# A nanobody against a rhodanese-related sulfurtransferase, side chain by side chain

Our surface lay on a rhodanese-related sulfurtransferase from Flavobacteriales. It included a helical stretch rich in glutamates, a neighbouring patch of leucines, and a loop running alongside them. A 123-residue nanobody covered it, mainly with its CDR1 and CDR3 loops. Every structure and outcome here was computed, and none was measured in an assay.

The target sequence: MSTTITEFKHVKEYLEKEALVLDVRTEAEYNEGHVKDSLHIVLDELEYEIDQLKALQKPIITCCRSGARSQKAKDILEENGIDVINGGPWQHVESYI

The starting nanobody: QLQLVESGGGLVQPGGSLRLSCEASGFTFRYNVMGWYRQAPGKQRELVAFITQDGSTNYADSVKGRFTISRDNAKNTVYLQMNSLRPEDTAIYYCAKARGISPSTEPSSYNNWGKGTPVTVSS

Predicted structure:
Amino acid sequence: MSTTITEFKHVKEYLEKEALVLDVRTEAEYNEGHVKDSLHIVLDELEYEIDQLKALQKPIITCCRSGARSQKAKDILEENGIDVINGGPWQHVESYI
Amino acid sequence: QLQLVESGGGLVQPGGSLRLSCEASGFTFRYNVMGWYRQAPGKQRELVAFITQDGSTNYADSVKGRFTISRDNAKNTVYLQMNSLRPEDTAIYYCAKARGISPSTEPSSYNNWGKGTPVTVSS
Repeated sequence: MSTTITEFKHVKEYLEKEALVLDVRTEAEYNEGHVKDSLHIVLDELEYEIDQLKALQKPIITCCRSGARSQKAKDILEENGIDVINGGPWQHVESYI
Repeated sequence: QLQLVESGGGLVQPGGSLRLSCEASGFTFRYNVMGWYRQAPGKQRELVAFITQDGSTNYADSVKGRFTISRDNAKNTVYLQMNSLRPEDTAIYYCAKARGISPSTEPSSYNNWGKGTPVTVSS
């Protein structure tokens, strides 16, 4: 997977709007380290959570290891009307916090 | 790292009360569904109650009117107030975090569990 840091704009802006950070990595990856207070929903299970995510009425920043899974997550959420950006690697998102 | 730590269990006489606490860390507590499960010797683990992010609750029929689940998002803690305890309530009580943010009564929908706090209701 090869997604550059330049594709992950607007993280600071979304954090200022009190966006939720949504980590879509595996449980093992999340347990090894993650953005403090992030939501964790494995990408393959995201479709089952869309209604509850919509109900939160918050912008979302997706993150993962490299940006590929979080891009898929962004596409899914955006198709469902959620205000969302791809934040890329979780460390990139963490750097703004 | 994700942790759920139960406390408040013990020995109590029938008709008594206990308050269980579960302190959570390592995830965004206020958005997650939290639950209490219990397991008596020789039985399957069963749902006692769950509470959603908006405060909606669900209770097993056997505990309705006697048990109350609540949460304190400032303390990252979920509680189970257990009143009018009966010998049948004797079990190990487990705090659980749902895999996602959607409510569920199925144990397989919960991906993190505390080690449990034992409750014994006996004369």

Numbering ran sequentially along each chain, with no antibody scheme. Each mutant was made from the best nanobody so far, which I'll call the baseline, and was compared with it.

## CDR1 and the CDR3 contact with E49

Let's begin with R30K in CDR1, where the arginine sat close to a like charge, the target's K58. Predicted binding moved in neither direction, so the baseline stayed. The lysine made no steady contact with the target, which suggested that exchanging one positive side chain for another mattered little here.

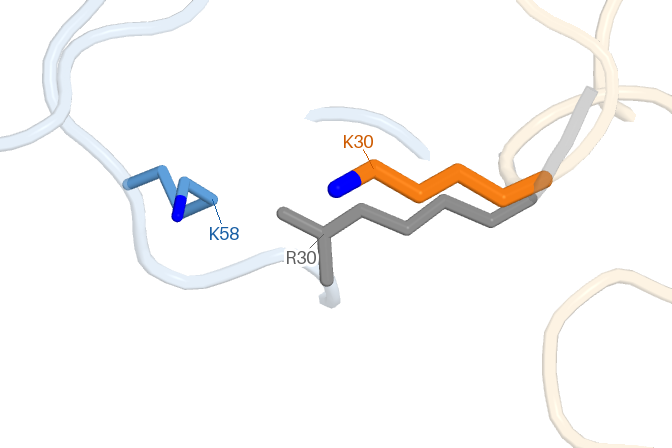
R30K near target K58, with the old side chain in gray, the new one in orange and target residues in blue. In every panel, a dashed line is a polar contact in that particular model; only those that persist from model to model count as bonds in the text.

S102I replaced a CDR3 serine that hydrogen-bonded to target E49 through both its backbone and its side chain. The computed effect on target engagement was a large reduction. No reliable pose emerged, but a branched, greasy side chain may have been a poor neighbour for that carboxylate.

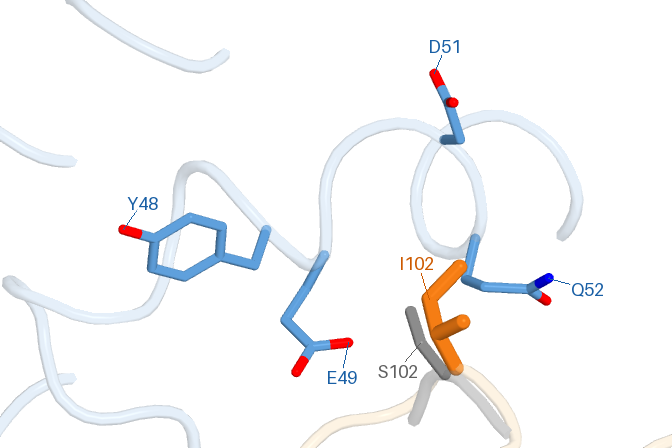
S102I laid onto the baseline pose, beside target Y48, E49, D51 and Q52.

S102N put a polar amide in place of that same serine at target E49. This mutant showed reduced predicted binding. It could not be placed with confidence, so contacts offered no explanation, though polarity alone was apparently not enough.

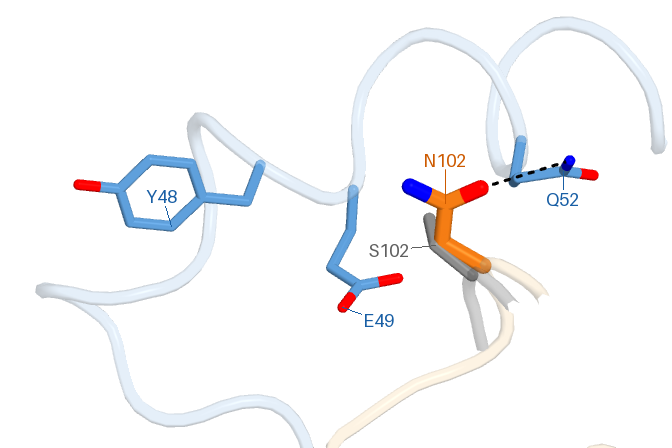
S102N beside target Y48, E49 and Q52.

Back in CDR1, Y31F removed the hydroxyl from a tyrosine lying against target L20, L39 and L56. Modelled binding came out about equal to the baseline, and the tyrosine stayed. Phenylalanine still met L20 and L39, although both it and the binder's Q53 lost touch with L56. The ring probably mattered more than the hydroxyl.

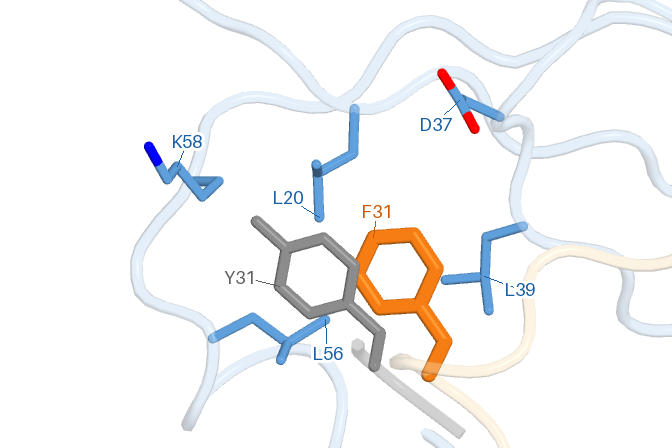
Y31F among target L20, L39 and L56.

## CDR3 along the acidic surface

R99K changed an arginine that formed a salt bridge with target E27 and rested against target E45. What it did, basically, was boost predicted binding, and it became the baseline. The lysine still lay against E45 and now made its salt bridge there instead. The shorter side chain may have placed its charge more comfortably beside that glutamate.

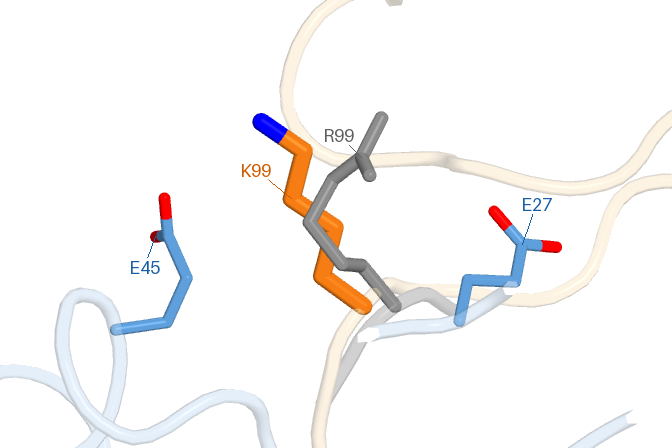
R99K with target E27 and E45.

Next door, G100Y put a ring on a glycine that only grazed target I41 and E49. With it applied, binding was expected to fall. The tyrosine reached target H40, I41, E45 and E49, and binder I101 gained packing against E49, but binder K99 lost both its packing and its salt bridge with E45. The added contacts seemingly did not repay that loss.

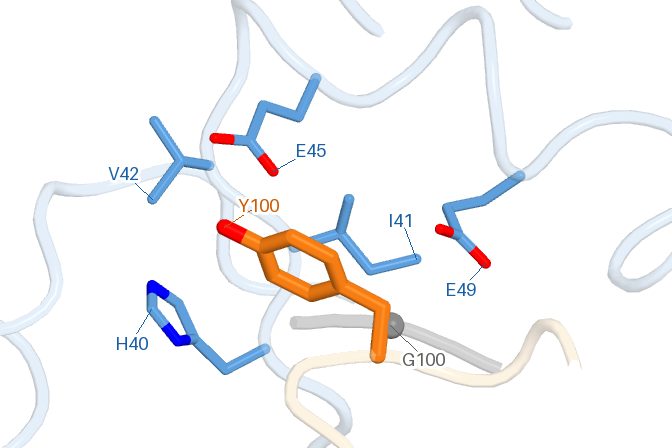
G100Y with target H40, I41, E45 and E49.

I101D replaced an isoleucine that nestled against target L39, Q52 and L53 while its backbone hydrogen-bonded to E49. The direction of predicted binding was steeply downward, and no dependable pose was found. The likely problem was twofold: hydrophobic packing was removed, and a negative charge arrived near an acidic helix.

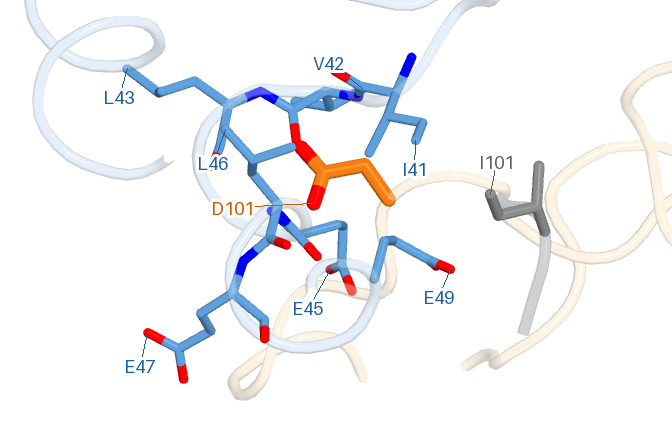
I101D laid onto the baseline pose, near target I41, E45, L46 and E49.

Farther along CDR3, N111K changed an asparagine that, in this baseline, only brushed target E27. The effect on modelled engagement was a reduction. The lysine merely skimmed target E27 and H40 and formed no salt bridge, so the contacts did not explain the drop.

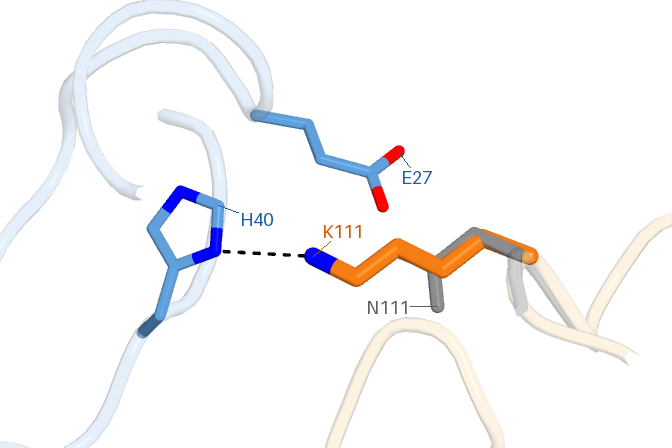
N111K near target E27 and H40.

S102D took us back to the serine, which now hydrogen-bonded to the backbone of target Y48 as well as to E49. The mutant showed greatly reduced predicted binding and had no trustworthy pose. Repulsion between the aspartate and E49 was a plausible cause.

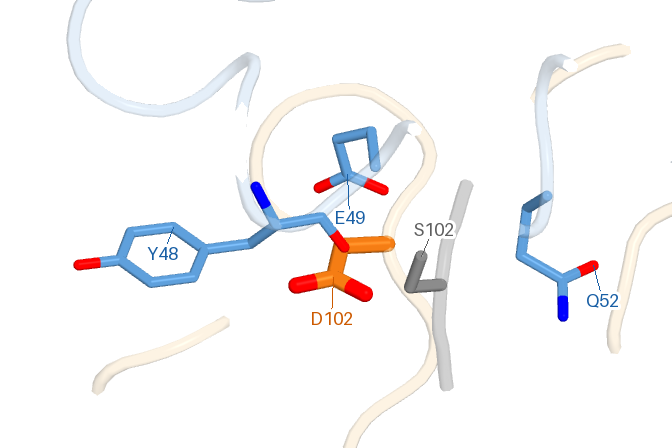
S102D laid onto the baseline pose, beside target Y48, E49 and Q52.

## The leucine patch and the neighbouring helix

Y31H exchanged the CDR1 tyrosine, at this point resting on target L20 and L56, for a smaller ring. Computed binding came out far weaker than for the baseline, with the pose left uncertain. Histidine was probably too polar to cover the leucines as tyrosine or phenylalanine had.

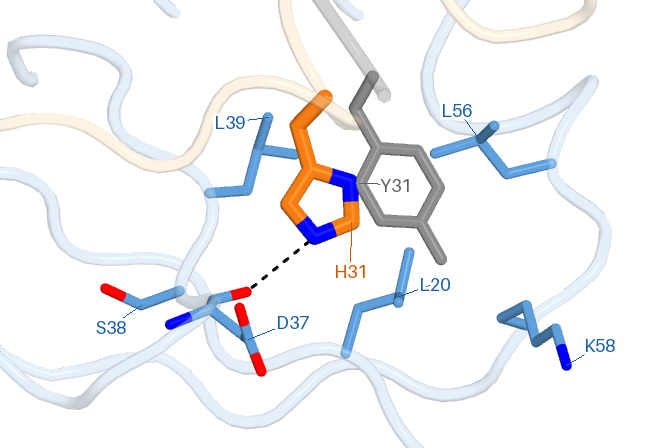
Y31H among target L20, L39 and L56.

S102K gave a long, positive side chain to the position where serine bonded to target Y48 and E49. This raised predicted binding, and it joined R99K in the baseline. The lysine kept the backbone hydrogen bond to E49 and leaned on target Q52, while binder I101 gained contact with target L56. So the serine hydroxyl was dispensable. A flexible cation may have suited the acidic surroundings, although no salt bridge appeared.

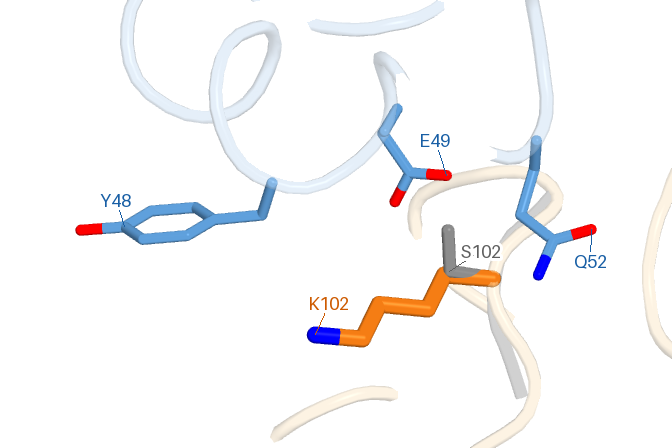
S102K beside target Y48, E49 and Q52.

N111K was then made on this new baseline, where the asparagine still hardly reached target E27. With it applied, expected binding was again reduced. This time the lysine hydrogen-bonded to target H40, but binder K99 lost its packing against target E45. The new bond may have come at the expense of a more useful contact.

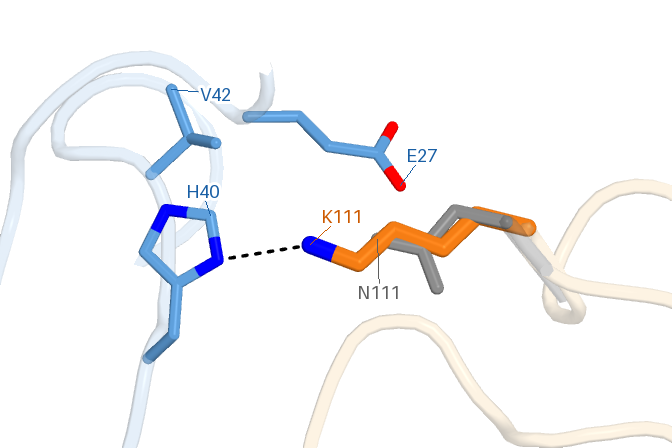
N111K near target E27, H40 and V42.

G100R introduced a positive charge at the glycine that lightly touched target I41 and E49. Predicted binding went sharply down, and no convincing pose remained. Taken with the tyrosine result, this suggested that the loop needed glycine's small size or backbone freedom, even with acidic partners nearby.

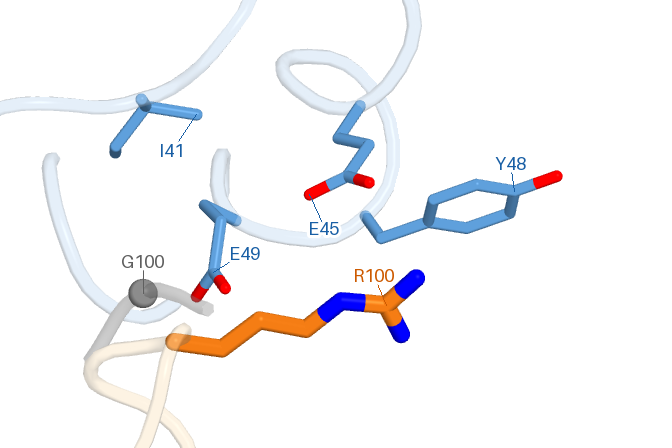
G100R with target I41, E45, Y48 and E49.

## CDR1 beside the target's loop

T28F replaced a threonine that lay against target D37 and hydrogen-bonded to the backbone of D37 and S38. The effect on computed engagement was an improvement, and the mutation was carried forward. Phenylalanine gave up those bonds but spread across target L20, D37, S38 and L39, and binder Q53 picked up contact with target L56. Covering more of the leucine patch apparently outweighed the lost polar contacts.

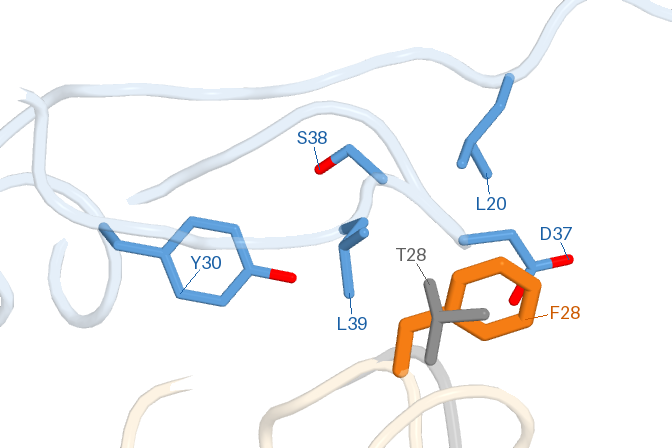
T28F with target L20, D37, S38 and L39.

F27L changed the adjacent phenylalanine, which made only glancing contact with target Y30. The mutant showed much weaker predicted binding and could not be positioned reliably. So slight a contact did not explain the result. Perhaps the ring supported the shape of CDR1 itself.

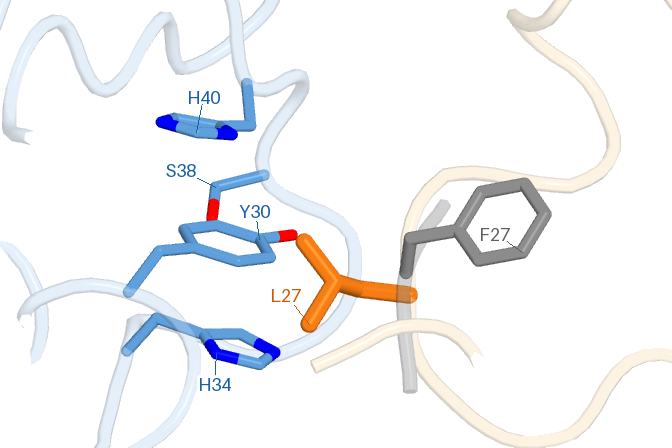
F27L laid onto the baseline pose, near target Y30, H34, S38 and H40.

Y31R put arginine where tyrosine covered target L20 and L56. Modelled binding came out far below the baseline, without a settled pose. A charged group was presumably ill suited to the leucines, and the target's nearby K58 may have added repulsion.

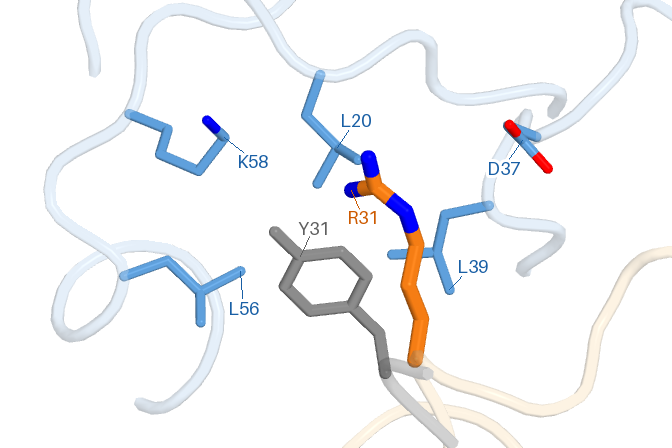
Y31R laid onto the baseline pose, among target L20, L39, L56 and K58.

## The flanks of CDR3 and the leucine patch

N111H placed a ring at the asparagine that just skirted target E27. What that did was cut predicted binding severely. The histidine itself scarcely met E27, but the pose shifted, and binder K99 lost its packing and salt bridge with target E45. As with lysine, a larger residue here may have disturbed how CDR3 sat.

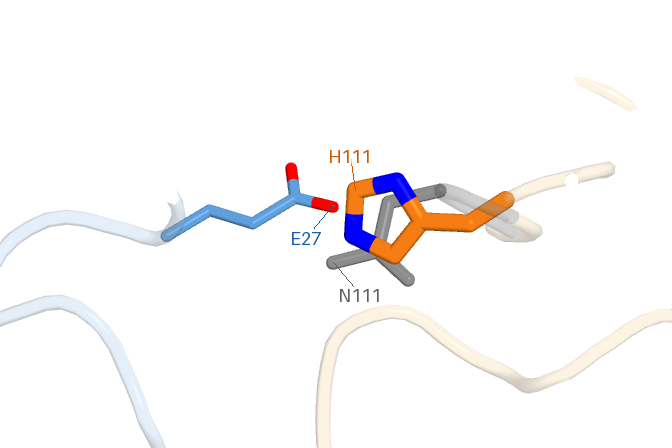
N111H near target E27.

Y31N swapped the tyrosine on target L20 and L56 for a small amide. With it applied, binding was expected to be greatly reduced, and the pose was unresolved. This fitted the other mutations here: the leucines seemed to need a large, mostly nonpolar ring.

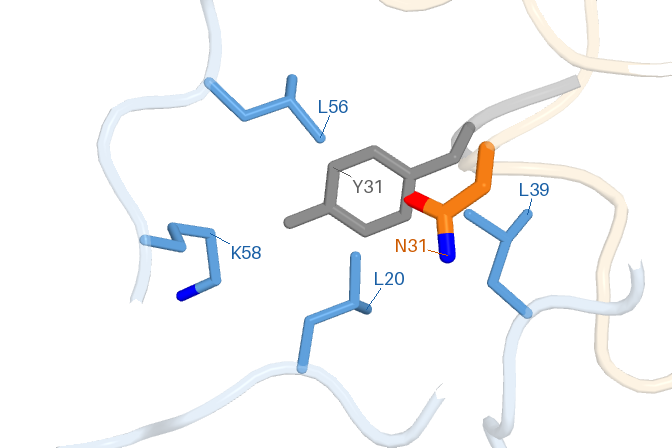
Y31N laid onto the baseline pose, among target L20, L39 and L56.

K99N removed the lysine that lay along target E45 and formed a salt bridge with it. The direction of predicted binding was downward. Asparagine made only faint contact with target H40, I41, E45 and E49, and binder Q53 came away from target L56. The amide probably lacked both the reach and the charge to hold E45.

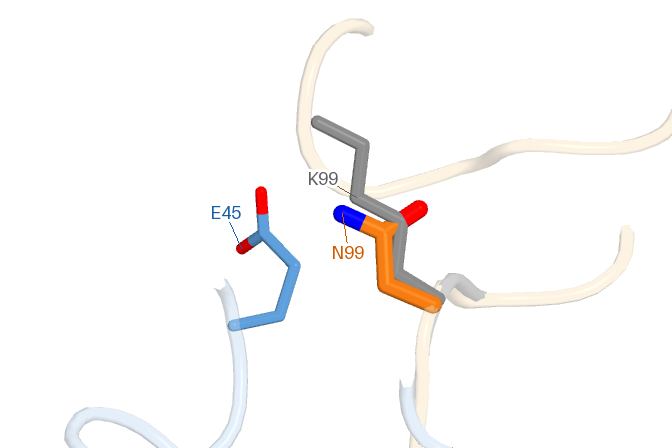
K99N beside target E45.

## The interface as a whole

The best design combined T28F/R99K/S102K. Its predicted binding was far better than that of the starting nanobody, and its modelled interface carried moderate confidence.

Its sequence: QLQLVESGGGLVQPGGSLRLSCEASGFFFRYNVMGWYRQAPGKQRELVAFITQDGSTNYADSVKGRFTISRDNAKNTVYLQMNSLRPEDTAIYYCAKAKGIKPSTEPSSYNNWGKGTPVTVSS

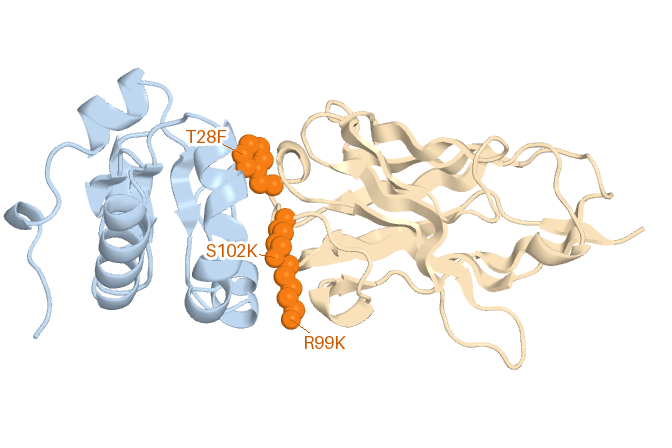
The whole final complex, with the target in pale blue, the binder in pale orange and the T28F/R99K/S102K side chains as orange spheres.

So what did this target want? Over its leucine patch, the predictions favored large, mostly nonpolar rings from CDR1. Binder F28 covered target L20 and the loop from D37 to L39, while binder Y31 covered target L20 and L56, with binder Q53 also resting on L56. Phenylalanine did about as well as tyrosine at position 31.

Along the acidic helix, they favored a hydrophobic residue flanked by well-placed lysines in CDR3. Binder I101 sat against target L39, Q52, L53 and L56, and binder K99 paired with target E45. Binder K102 lay against target Y48 and Q52, with binder P103 also meeting Q52. The backbones of I101 and K102 both hydrogen-bonded to target E49.

As for what to avoid in the binder, the predictions went against aspartate at 101 or 102, isoleucine or asparagine at 102, asparagine at 99, and histidine, arginine or asparagine at 31. They also favored keeping F27, G100 and N111, little as those touched the target. Even on this acidic surface, positive charge was predicted to help only in particular places, at 99 and 102, and to hurt at 100 and 111.